# A minibinder on the helical face of a TCTP domain

The starting design is a helical minibinder of 78 residues, modelled against the helices of a TCTP domain-containing protein.

Target sequence: MLVYQDILSGDELLSDSFSGTEIENGMLLEVQGKWVVQGAITVDIGANPSAVGADEGEGVDDQAIKVVDIIDTFRLQEQPAFDKKQFVIFMKRYIKNLTTKLDAEEQNLFKKHIESATKFLLSKLSDLQFFVGESMHDDGGLVFAYYKEGATDPTFLYFAYGLKEIKC

Starting binder: SLDLSGLSPEERRQLVREAAFLAWVDEEDEDEYYRIAAASGISSEEAQRLLDEMKAAWDNFEPGEKRFRAIEEAFAAQ

Here is the predicted structure of the unmutated complex.
């Protein structure tokens, strides 16, 4: 299993259990989230035939808490919405800090494409929810979520160059 | 020293623009911006003007899309 860790904070933000698509010239990773019933995921009802009869009623509990799978799995911490000025201040600090962690080839690609990715995020700013990793580290990357037109489940955006793979 | 000999005029202009954005991000990168601009045949006075345009565009968002288009045109003219 591969876990994707924030290069700046060390927080685990994603894993290969969630498939994503690179967008914005590889600057962003787009990952589909889903609303699920908390606890129903951990019960493993579909994978254990011997538990079928014991678990039949759990998915219909009116008091079951619904959570977004990615947020719950990685304990992402929602932040207040950023206005344009706050977002630009964050992006300047983040770009500066992240660049120091990239090798020369990564820096060249990052420098080439990061303005366009910043404009892309800015264009959707009012539609974004904002998250940080579990530790709420001051220097950590933001994770974004929004709903595509007509969607009932959120789409997540990550800074692709801000993630490193950790084999578990 | 910078070697831009393999780049077309358009590629050099794009490199100058990329450097200007990063100089807006971090003032410590302004020296590199001016080196890239000079290597691309841009006078220090014009490099200053172009950097000022980049900073204005990113610091003022109410006419931001209009300013972003002006940035595209300003750097493309170099």

All structures and binding effects here are computed predictions, not experimental findings.

The binder's first helix lays F21, L22, W24 and V25 across a patch where the target's V88, I95 and I114 sit among lysines. W58, on helix 3, hydrogen-bonds to target E115, while loop residue F61 covers target K84, V88 and L122. Salt bridges join binder R17, D26 and E72 to target E115, K96 and K119, respectively.

Each trial alters the current lead, the best design so far, and is compared with it. Substitutions are always in the binder, and residues numbered 84 or higher belong to the target.

## Helix 1 and the aromatic side chains

Trial 1 applies V25L, F61G and F68A, and predicted binding goes down sharply. The variant cannot be placed reliably on the target. V25 originally rests against K92, I95 and K96, and both phenylalanines also touch the target, so several contacts are disturbed at once and no single substitution can be blamed.

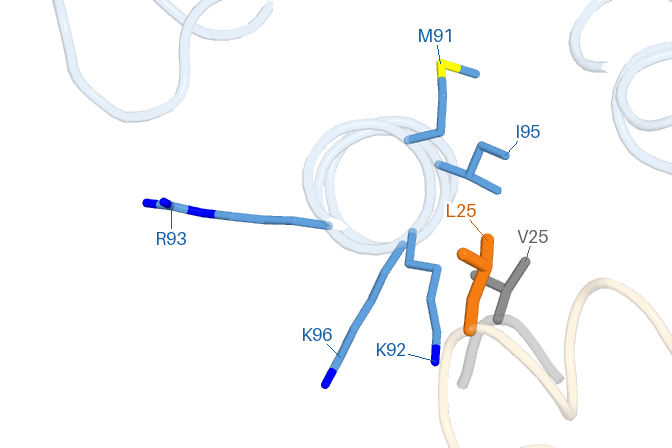
V25L overlaid on the earlier pose near target K92, I95 and K96, with the old side chain gray, the new one orange and target residues blue. Here and below, any dashes link polar atoms that lie close in one sampled model; the text follows the consensus of the predictions, so the two can differ.

Trial 2 tests E18G, W24N and F68L, and the variant is predicted to bind far less strongly than the current lead. W24 lies against V88 and K92, whereas the small asparagine only grazes K92. Position 18 leaves K112, and both position 68 and E72 lose K119. Removing the broad tryptophan ring is a plausible cause, though it is not isolated here.

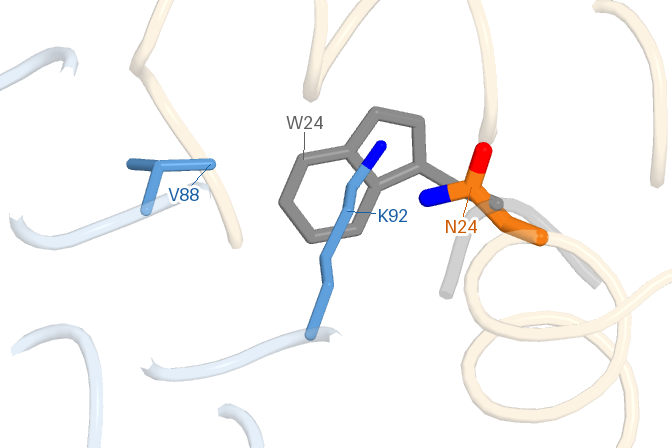
W24N beside target V88 and K92.

Trial 3, F61Y, is classed as roughly neutral for predicted affinity. Tyrosine keeps the contact with K84 but gives up V88 and L122, which suggests that those contacts of F61 contribute little. The starting design remains the current lead.

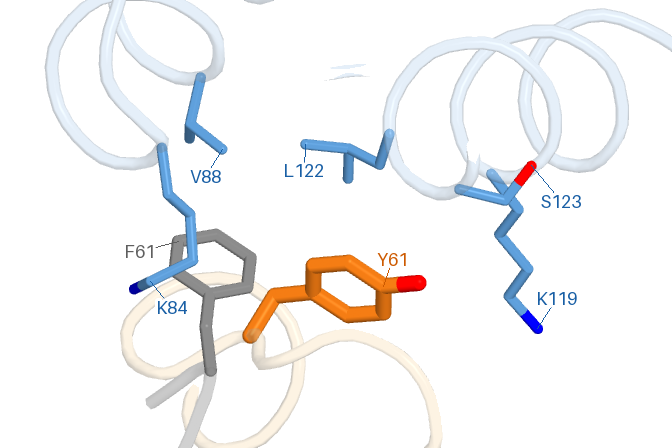
F61Y with target K84, V88 and L122.

In trial 4, the L22V, V25L and D26N variant engages the target less strongly in the prediction. V22 still reaches K111, while L25 keeps I95 and trades K92 and K96 for I114. Nearby, F21 loses I95 and gains T118. Neutral N26 cannot keep the salt bridge to K96, so lost charge pairing and rearranged packing may both matter.

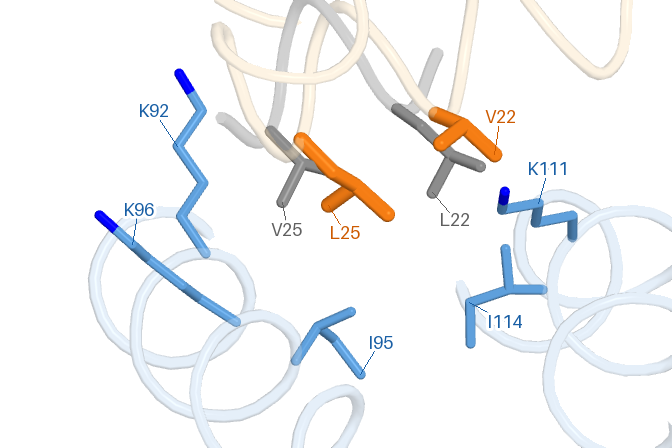
V25L and L22V among target I95, K96, K111 and I114.

For F68E, in trial 5, predicted affinity stays about level. The ring leaned on K119, but the glutamate finds no lasting partner despite its complementary charge. Binder R67 takes over from R17 in pairing with E115, and F21 loses I114. The ring appears dispensable, though the substitution is not kept.

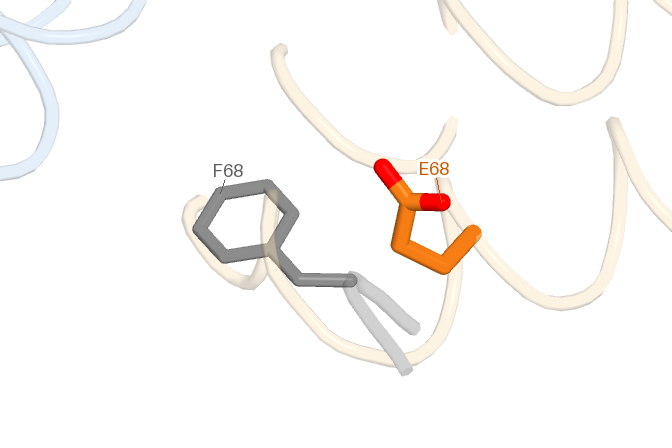
F68E, with the old binder overlaid on the new pose and no target residue near enough to draw.

## Around target I95 and K96

When trial 6 applies L22M, predicted binding goes up. Leucine contacts K111 alone, while methionine reaches I95 as well. Its longer, flexible side chain probably suits the nonpolar surface between that isoleucine and the lysine's hydrocarbon stem. Elsewhere W58 gains V88, while K92 loses its backbone hydrogen bond with W24 and its contact with V25. This variant becomes the current lead, and M22 is carried forward.

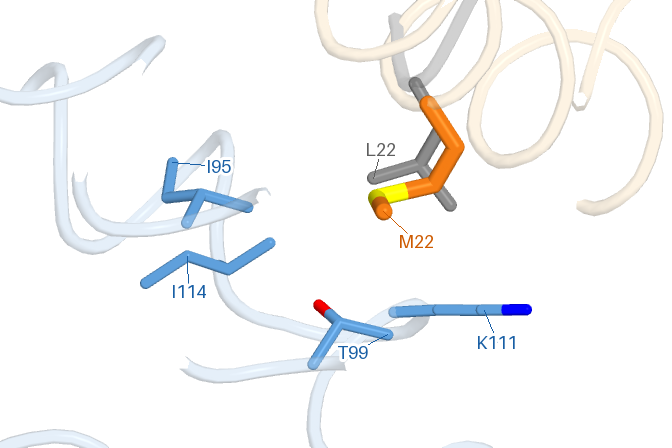
L22M beside target I95, T99, K111 and I114.

Trial 7 assesses M22Q, V25S and D59Y, and the variant is predicted to bind much more weakly. No dependable bound arrangement emerges. M22 and V25 both touch I95, so making them polar probably leaves that hydrophobic side chain poorly covered. D59 only brushes K92 in the current lead, and the tyrosine's share is unknown.

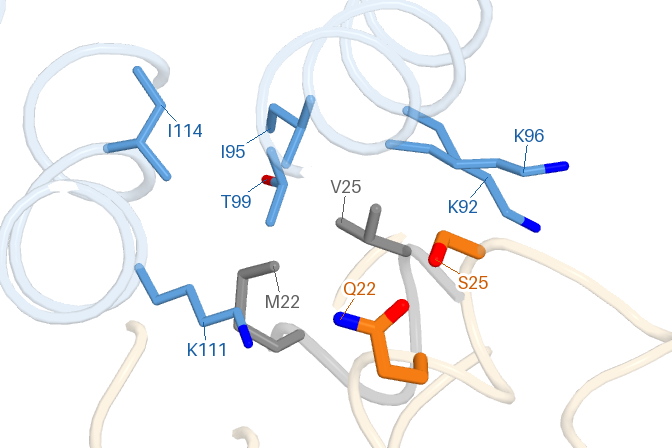
V25S and M22Q near target I95, K96 and K111.

Trial 8 combines V25Y, D26H and W58T, a set predicted to be strongly affinity-reducing. The variant's placement is uncertain, so only the old contacts offer clues. W58 spans V88, E115, T118, K119 and L122, a surface threonine is too small to cover. Tyrosine may also crowd the valine's site, and histidine removes the negative charge beside K96.

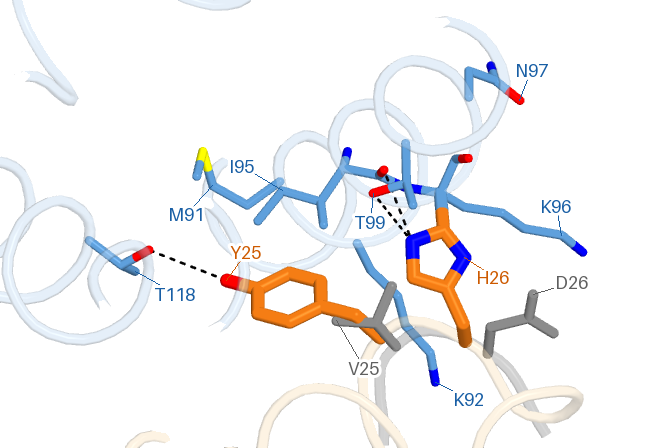
V25Y and D26H near target K92, I95, K96 and T99.

The M22F, F61D and F68E variant of trial 9 is modelled to engage the target less strongly. F22 retains I95 and K111 and adds F110 and I114, while D61 touches K84 and L122. However, position 68 leaves the target, R17 loses its salt bridge to E115, and W58 loses V88. Richer contact at one position need not improve the whole interface.

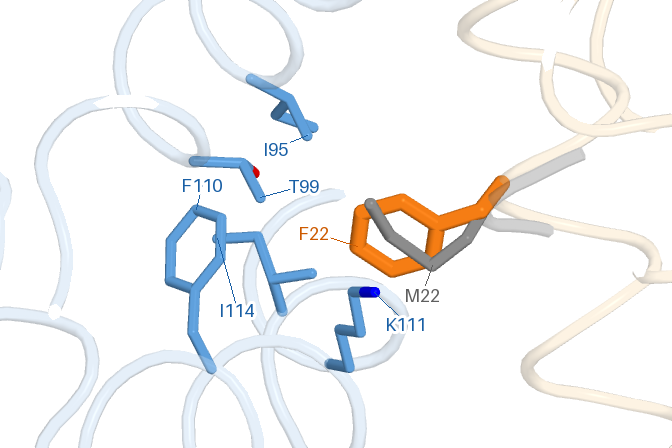
M22F among target I95, F110, K111 and I114.

With D26E, D59N and F61L in trial 10, predicted affinity falls steeply, and no trustworthy pose results. In the current lead, D26 meets K96, D59 skims K92 and F61 meets K84. The substitutions are chemically mild, and these contacts do not explain so large a loss.

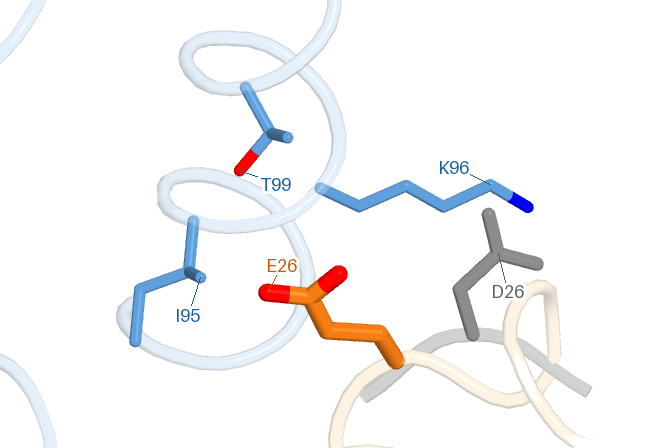
D26E overlaid on the earlier pose near target I95, K96 and T99.

If E18F, V25R and D26P are applied, as in trial 11, predicted binding drops a long way. The original residues touch K112, I95 and K96, but the variant has no convincing fit. Arginine brings positive charge to a lysine-rich surface, and proline may distort the end of helix 1. Either could contribute.

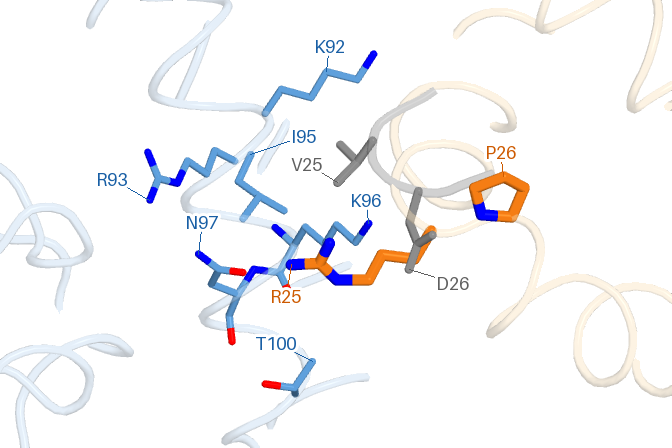
V25R and D26P overlaid on the earlier pose near target K92, R93, I95 and K96.

## The central patch and its supporting helices

Trial 12 examines M54I, P63D and K66A, and the variant is expected to bind about as strongly as the current lead. M54 has only a glancing contact with E115, which isoleucine loses, and the other positions make no stable contact before or after. F68 slips off L122 at no evident cost. None of these substitutions is kept.

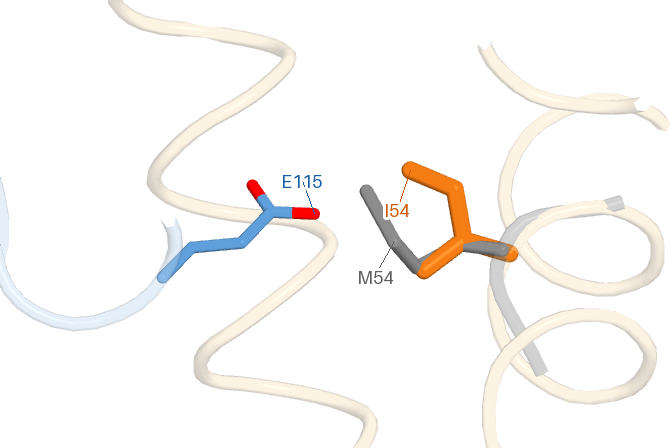
M54I near target E115.

Trial 13, V25S alone, is predicted to be affinity-reducing. Serine still touches I95 but no longer K96. Valine's branched, nonpolar side chain probably covers the isoleucine and the lysine stem better than a small hydroxyl-bearing one can. Here the loss can be assigned to position 25 itself.

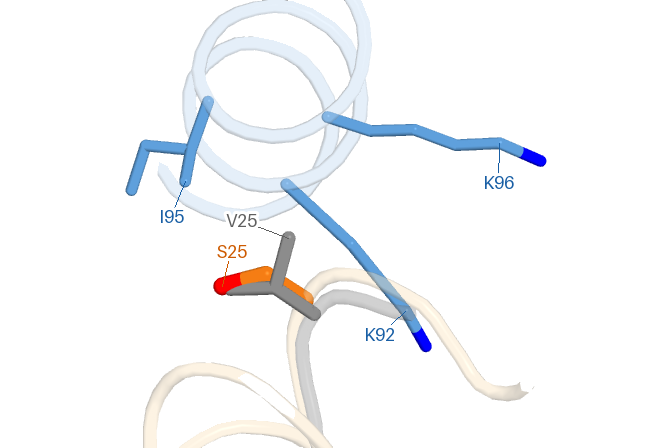
V25S beside target K92, I95 and K96.

In trial 14, the I36V variant is modelled to engage the target about as strongly as before. This helix 2 position has no persistent target contact with either side chain, so trimming it presumably leaves the interface alone. The current lead is unchanged.

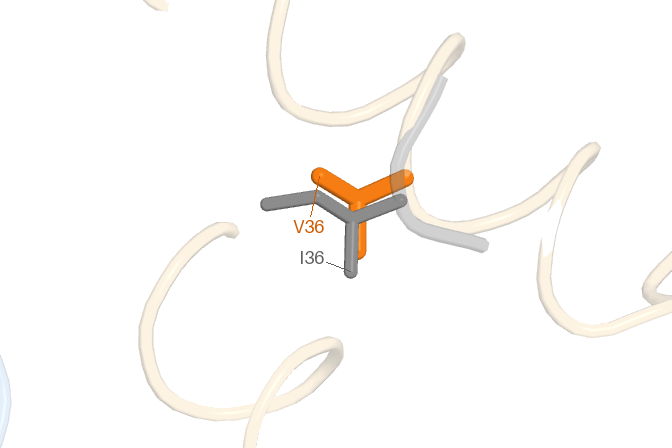
I36V, with no target residue close enough to show.

For M22A, W24D and M54R in trial 15, computed affinity falls heavily, and the bound geometry is unreliable. Alanine lacks methionine's reach toward I95 and K111, and aspartate cannot replace a ring lying over V88 and K92. Any attraction of D24 to K92, or of R54 to E115, seems insufficient to compensate.

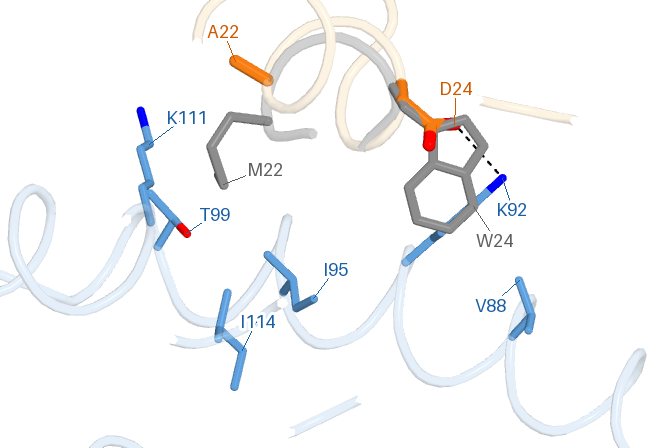
M22A and W24D near target V88, K92, I95 and K111.

Trial 16 applies V25L, Y33F and F68D, and predicted binding goes far down, leaving no credible pose. Y33 has no regular target contact, while F68 touches K119 and L122, although an acid was tolerated there in trial 5. Every combination containing V25L has fared poorly, which hints that leucine fits badly beside I95 and K96, but it is never tested alone.

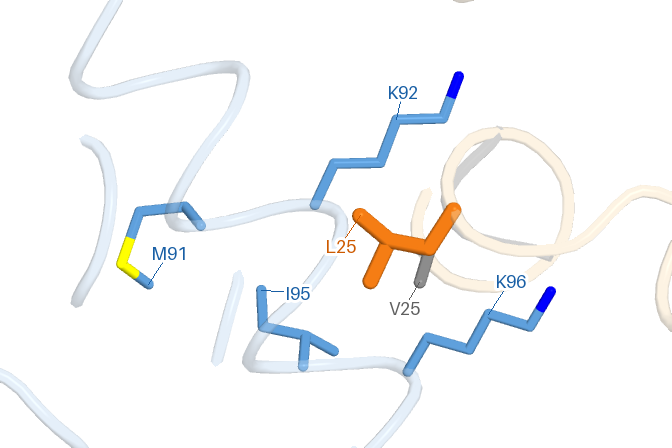
V25L overlaid on the earlier pose near target M91, K92, I95 and K96.

## The loop facing target K84 and L122

Trial 17 tests F61G alone, and the variant is predicted to bind about as well as the current lead. The ring's contact with K84 gives way to faint glycine contacts with K84, V88 and L122. P63 takes over K119 and L122 from F68, and E72 loses its salt bridge to K119. Gains and losses appear to cancel, and the current lead keeps F61.

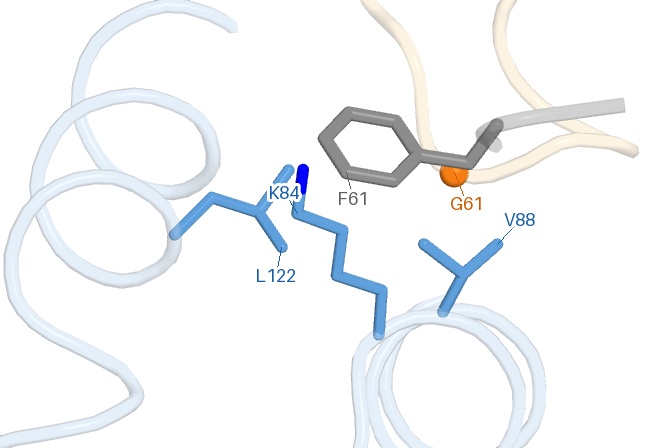
F61G beside target K84, V88 and L122.

Trial 18 combines F61G, G64L and R69L, and the set is predicted to be affinity-enhancing. G61 again only skims the target, and P63 meets K119 as F68 and E72 let go. This time E62 also forms a salt bridge with K84, and R17 settles against E115. Neither position 64 nor 69 holds a target contact before or after. Since F61G alone is about neutral, one or both leucines may help indirectly, perhaps by reshaping the loop and helix 4. All three substitutions are kept.

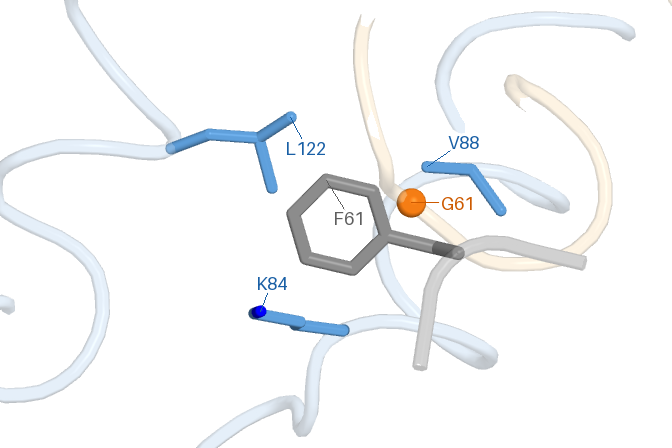
F61G in the variant also carrying G64L and R69L, near target K84, V88 and L122.

## What this target wants from a binder

The best design overall comes from trial 18 and carries L22M, F61G, G64L and R69L. It is predicted to bind far better than the start, with a confidently modelled interface.

Final binder: SLDLSGLSPEERRQLVREAAFMAWVDEEDEDEYYRIAAASGISSEEAQRLLDEMKAAWDNGEPLEKRFLAIEEAFAAQ

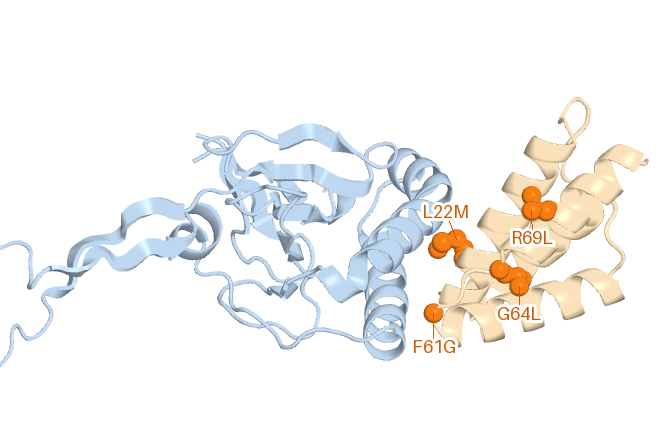
The final complex, with the target pale blue, the binder pale orange and side chains that differ from the start as orange spheres.

The predictions favor nonpolar coverage of target I95 by binder F21, M22 and V25. Single substitutions support flexible methionine over leucine at 22, and valine over serine at 25. Broad rings flank this patch, with W24 over V88 and K92, and W58 along E115, T118, K119 and L122. Both look worth keeping, although they are replaced only in combinations, and F21 is never varied.

Around the rim, the favored design matches the target's charges: R17 pairs with E115, E62 with K84 and E65 with K119, while D26 rests beside K96. Either F61 or F68 can lose its ring at little predicted cost, and P63 can cover K119 and L122.

The predictions argue against serine at 25 and, less directly, against larger residues there, short or polar ones at 22, and replacing D26 or either tryptophan. They favor a closely fitted hydrophobic center, with acidic side chains meeting the target's lysines at its edge.